# Varying a minibinder against a carrier domain-containing protein

The starting design was an 89-residue minibinder that sat with its second and third helices against a carrier domain-containing protein from the Rhizobium/Agrobacterium group. All structures and all shifts in binding described here were computational predictions, with no measurement to confirm them.

Target sequence: MEIGLIKDALTQGINDNFGILIADDNAGIPFRQISELNFDSLRALEFVEMVEILFDFRIDLYSDDVQTNFRDLNTLALLCKRKLDDAAVFTRA

Starting design: SRRGTARTMLAKSQRYAADLQGMIDKLARSNPAAVLEIAPLAARIDAFIEELQGTLADPAPIPPDQFQRLQNFFGRQEKIYLKFYRRYH

Folding the sequences together gives this model.
């Protein structure tokens, strides 16, 4: 899946789940700095749930380094792309 | 009270974490795909236990909106836990 489509899905998911629209030019702003998100430890877990549902893969808090990769929309989209690319390779095998 | 309910959620979460670890241990050789399915929930519940412990360590009243978020998150994890309990216990 193309990174732009992943970012679009994440943007839609964040809006659907939390009522917040993150414009593309704000994709590098850390979630913790977007006050409307209230991005605390619990919200991070809610984001993990959202991502798992959106893309039908599993997030491991440790091996997927959620603390680092759930920083902003760009870093999260890159994690999702890696997970989807890995799943596509596994499925073809 | 909200703090009393939070303590109940903590106790339940701790029980669910232990049960999930038991399922993982039981299934590790015979059904590793099930372990991969269960493990994300186990990790989320462990992190939620830490969140509840931190909330309860602060003697201040729990804000109602924070309490509602805790309760909603717990309910979603409990639903998944009950699914795995029925399937793998």

Much of the interface gathered around the target's L42, which lay against the binder's F48, E51, R69, L70 and F73. The ring of F73 also reached target L45, E46 and E49. Along helix 2, the binder's P40, A43 and A47 rested on target R58, L61 and L45, respectively.

Polar contacts accompanied this packing. The binder's R44 formed a salt bridge with target E52, R69 with target D40, and R76 with target E46 and E49, while binder Q77 hydrogen-bonded to E49. Like charges met as well, with binder E51 near target D40 and binder R69 near target R43. Each trial mutated the binder, starting from the best design so far, called the current lead.

Trial 1. Q66Y, in helix 3, was predicted to strengthen binding. The glutamine had made no lasting contact with the target, whereas the tyrosine settled against target L42. Its ring probably helped cover that hydrophobic side chain. This variant became the current lead.

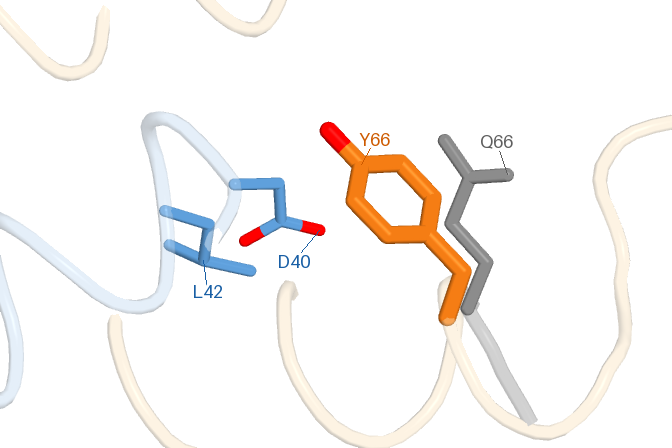
Q66Y beside target D40 and L42, with the old side chain in gray, the new one in orange and target residues in blue. Only one of the repeated predictions is pictured each time, with dashes for its possible hydrogen bonds; a bond that most other predictions lack is treated as absent in the text.

Trial 2. P40D in helix 2 and R69M in helix 3 together made a far poorer predicted binder. In the current lead, P40 lay against target R58, and R69 formed salt bridges with target D40 and E46. The variant could not be placed reliably on the target, so its contacts were unknown and neither mutation could be singled out. Both were dropped.

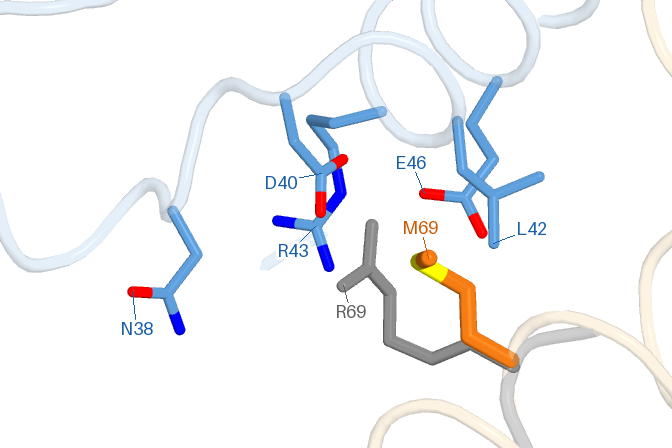
R69M near target N38, D40, L42, R43 and E46, with the variant overlaid on the earlier design's pose.

Trial 3. With P40L alone, predicted affinity was much higher. The leucine kept the proline's contact with target R58 and extended to D60 in the same loop. Nearby, binder E37 gained a salt bridge with R58, and binder R44 gained a hydrogen bond to the backbone of target I59, although it also came close to the positive charge of R58. Binder E51 lost a hydrogen bond to target S41. Leucine offers more packing surface than proline and suits a helix better, which may have let helix 2 fit more closely against the loop. P40L joined Q66Y in the current lead.

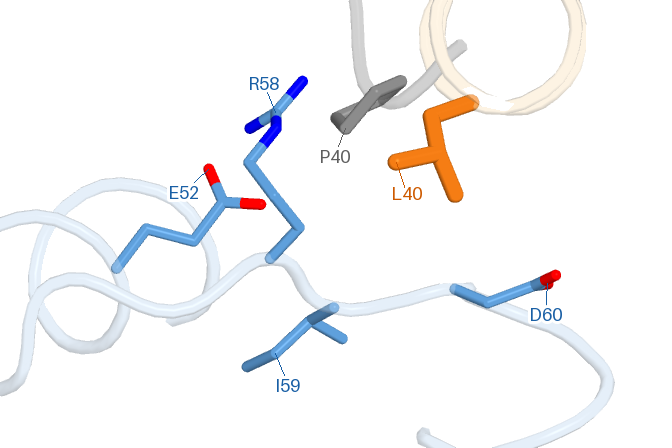
P40L with target E52, R58, I59 and D60.

Trial 4. The helix 3 pair R69K and R76Y ranked far lower than the current lead. R69 had been paired with target D40 and E46, and R76 with target E49. Lysine keeps a positive charge but has a shorter reach, while tyrosine gives up the charge. No dependable binding arrangement emerged, and the share of each mutation remained unclear.

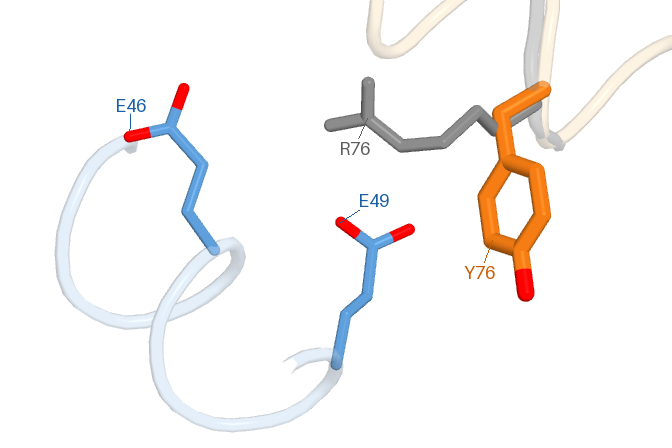
R76Y near target E46 and E49, with the variant superimposed on the earlier design's pose.

Trial 5. R76I by itself was predicted to weaken binding greatly. The arginine had lain along target E49 and formed a salt bridge with it, but the isoleucine only grazed that residue. This acidic part of the target appeared to favor a long, positive side chain, and the current lead kept R76.

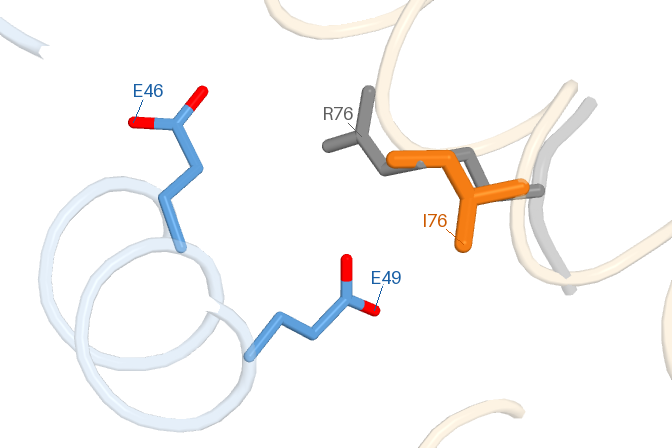
R76I with target E46 and E49.

Trial 6. Combining R44W in helix 2 with R69N in helix 3 gave a much lower predicted affinity. The mutations removed the arginine that paired with target E52 and the one that paired with target D40 and E46. The variant's position on the target was too uncertain to show what the tryptophan or asparagine did instead, and neither was kept.

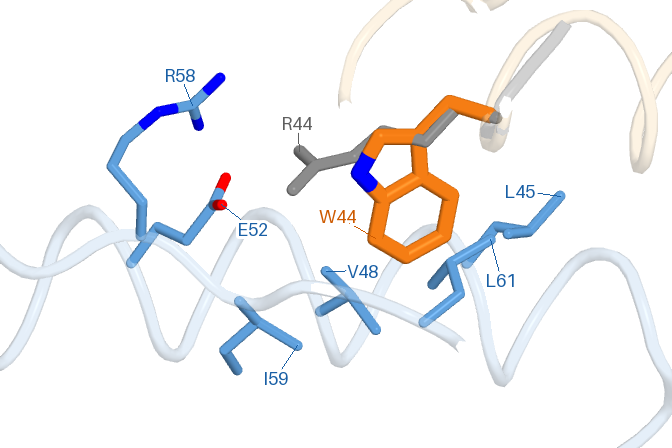
R44W among target L45, V48, E52, R58, I59 and L61, with the variant overlaid on the earlier design's pose.

Trial 7. The modelled interface deteriorated with R44I. Isoleucine preserved the packing against target L61 but lost the salt bridge to target E52 and the hydrogen bond to the I59 backbone. Those polar contacts were apparently worth more than any relief from removing a positive charge beside target R58. R44 stayed.

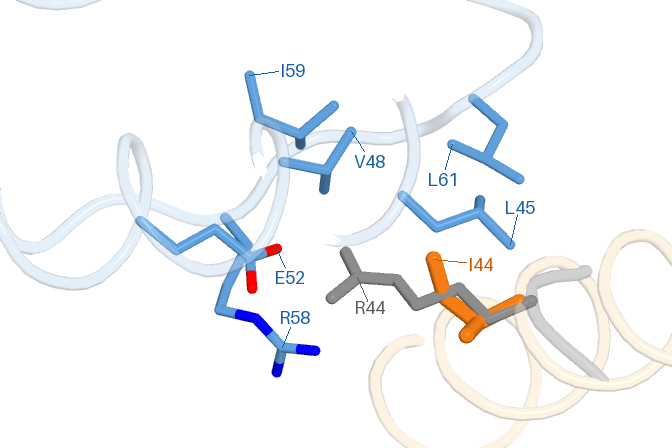
R44I with target L45, V48, E52, R58, I59 and L61.

Trial 8. R69L, made alone, produced a far poorer predicted binder and was set aside. The arginine had touched target L42 and bridged to target D40 and E46, despite the nearby positive charge of target R43. Leucine cannot form such bridges, but without a trustworthy model of the complex, the cause of the drop could not be established.

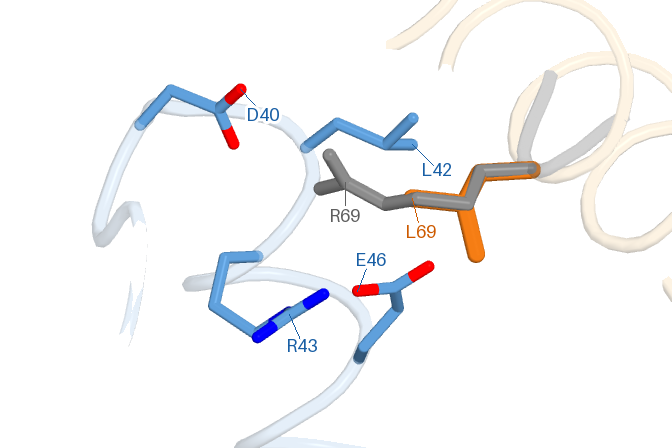
R69L near target D40, L42, R43 and E46, with the variant placed on the earlier design's pose.

Trial 9. E51Y in helix 2, together with Q77F in helix 3, ranked lower. The tyrosine replaced a like-charge encounter with a hydrogen bond to target D40, and it lay against target D40, S41 and L42. The phenylalanine, however, lost the glutamine's hydrogen bond to target E49 and found no stable partner. The binder's Y66 and L70 also came away from L42. These losses may have outweighed the new contacts, though neither mutation was tried alone. The current lead stood.

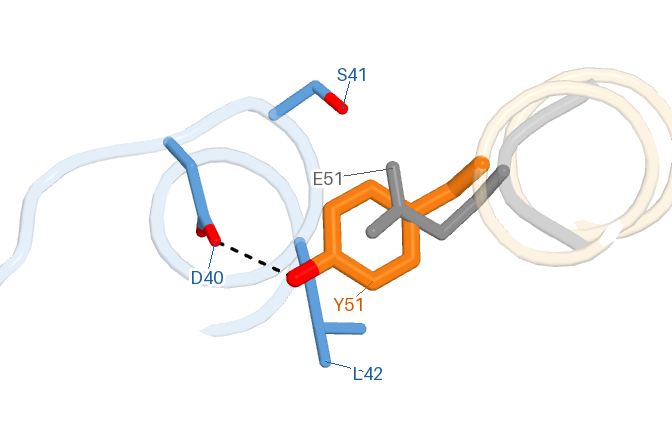
E51Y with target D40, S41 and L42.

Trial 10. With L36K and E51I, both in helix 2, the modelled interface improved. Position 36 made no consistent target contact before or after. At position 51, isoleucine removed the negative charge near target D40, kept the contact with target L42 and added one with S41. That offered a plausible explanation, although a contribution from L36K could not be excluded. Both mutations entered the current lead.

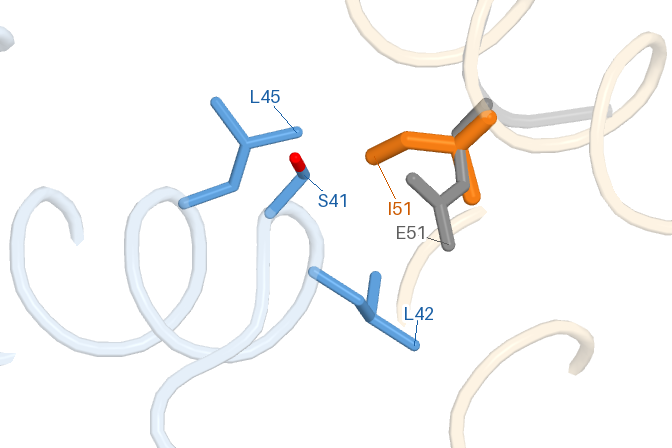
E51I with target S41, L42 and L45.

Trial 11. R44T in helix 2 and F73M in helix 3 were jointly predicted to weaken binding. Threonine still touched target L61 but lacked the arginine's links to target E52 and I59. Methionine retained the ring's contacts with target L42, L45 and E49 and added E46. Elsewhere, binder I51 reached target L45, and binder Q77 lost its hydrogen bond to E49. The losses at position 44 echoed R44I, but the effect of F73M could not be separated out. Neither was carried forward.

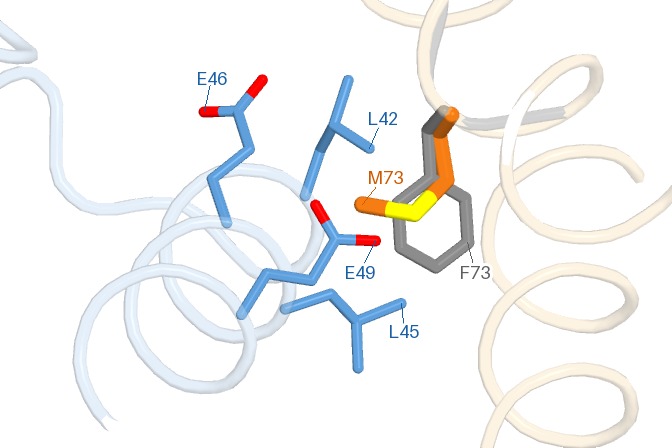
F73M with target L42, L45, E46 and E49.

Trial 12. A42K and F48L, both in helix 2, left predicted affinity about the same. Binder position 42 did not steadily engage the target as either alanine or lysine. The leucine at 48 lost the phenylalanine's contact with target L42, which may have mattered little because other binder side chains surrounded that residue. The current lead was retained.

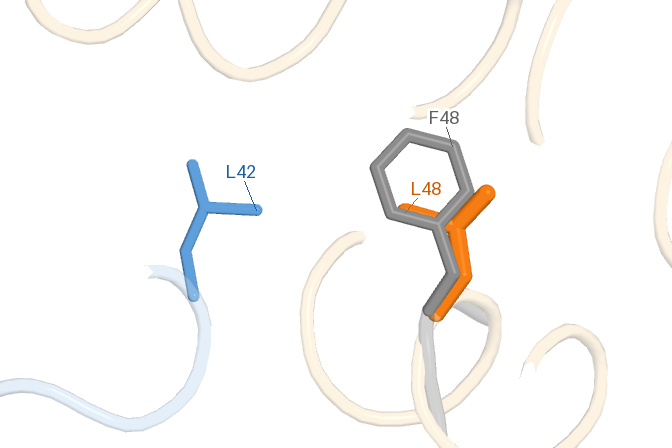
F48L beside target L42.

Trial 13. The variant carrying I51K and R69L ranked far lower. It was modelled in a different pose, with binder K51 against target V89 and F90 and hydrogen-bonded to the backbone of target R92, and binder L69 against target D85. These contacts replaced the old ones around target L42. They probably reflected a poor fit at the original site more than a useful alternative, and the pair was discarded.

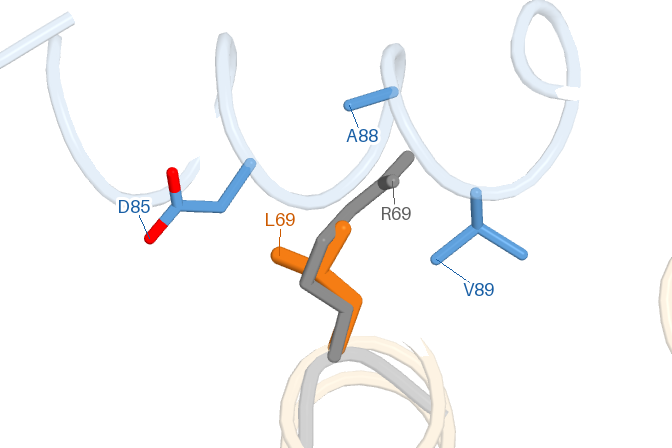
R69L near target D85, A88 and V89, with the old binder overlaid on the new pose.

Trial 14. R69S ranked about level with the current lead and did not replace it. Serine only brushed target L42 and E46, and the salt bridges to target D40 and E46 were gone. Those bridges therefore seemed dispensable in this design, perhaps because repulsion from target R43 had offset their benefit. The contacts did not explain why serine was tolerated when leucine, in an earlier lead, had not been.

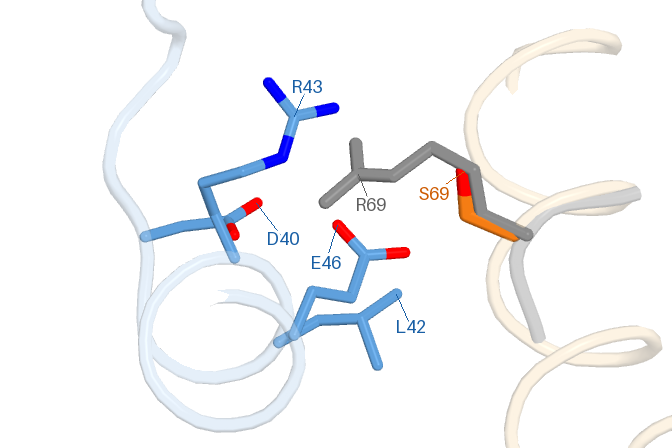
R69S with target D40, L42, R43 and E46.

Trial 15. When L40K in helix 2 was paired with F73R in helix 3, the modelled interface deteriorated sharply. Lysine scarcely reached target R58 and D60, where leucine had packed. The new arginine kept contact with target L42 and L45, hydrogen-bonded to the L45 backbone and formed a salt bridge with target E49. Yet binder A43 lost touch with target L61, binder F48 with L42, and binder Q77 with E49. Putting charges at these hydrophobic positions may have loosened the wider fit, though either mutation could have dominated. Both were rejected.

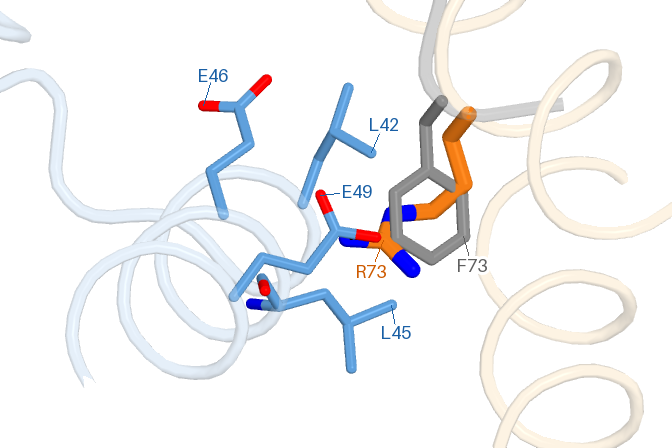
F73R with target L42, L45, E46 and E49.

Trial 16. Predicted affinity was essentially unchanged by R69Y. The tyrosine made only glancing contact with target L42, R43 and E46, and the arginine's salt bridges were again lost at little apparent cost. Since both serine and tyrosine were tolerated, size alone did not seem to govern this position. The current lead kept R69.

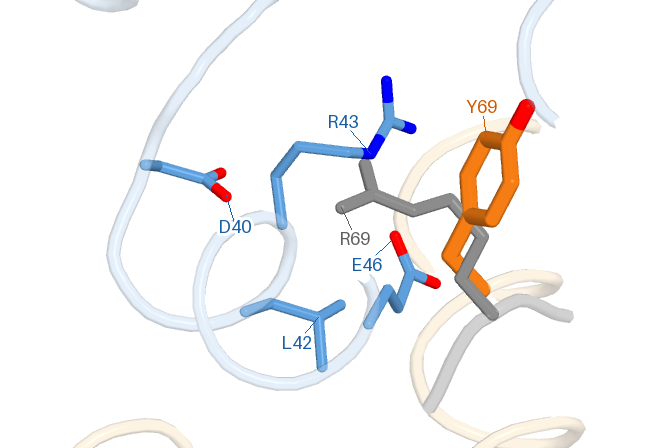
R69Y with target D40, L42, R43 and E46.

The best design overall came from trial 10 and carried L36K, P40L, E51I and Q66Y. It was a far better predicted binder than the start, and its interface was modelled with confidence.

Final design: SRRGTARTMLAKSQRYAADLQGMIDKLARSNPAAVKEIALLAARIDAFIEILQGTLADPAPIPPDYFQRLQNFFGRQEKIYLKFYRRYH

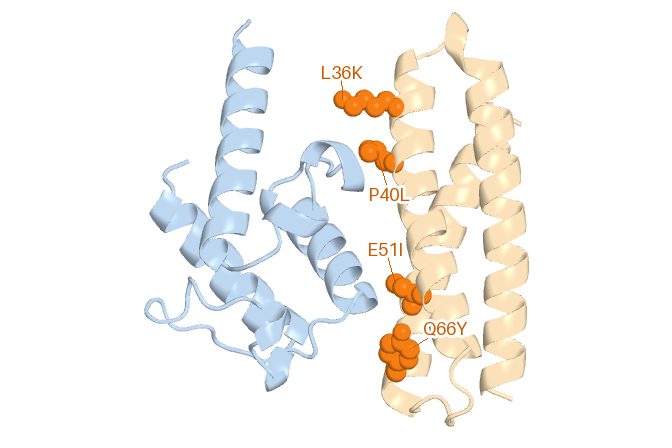
The final complex, with the target in pale blue, the binder in pale orange and the side chains that differ from the start as orange spheres.

For this target, the predictions favored hydrophobic cover over its L42 and L45, supplied by the binder's A47, F48, I51, Y66, L70 and F73. Tyrosine at 66 helped on its own, isoleucine at 51 was part of a favorable pair, and the ring at 48 appeared replaceable. Facing the target's loop from R58 to D60, leucine at binder position 40 was strongly preferred to proline, and it came with a salt bridge from binder E37.

Around that packing, the predictions favored long, positive side chains at binder positions 44 and 76, with R44 reaching target E52 and the I59 backbone, and R76 reaching target E49 alongside binder Q77. Position 69 accepted arginine, serine or tyrosine, but both variants with leucine there ranked far lower. The models also argued against isoleucine at 44 or 76, against introducing positive charges at 40 and 73 together, and against pairing tyrosine at 51 with phenylalanine at 77.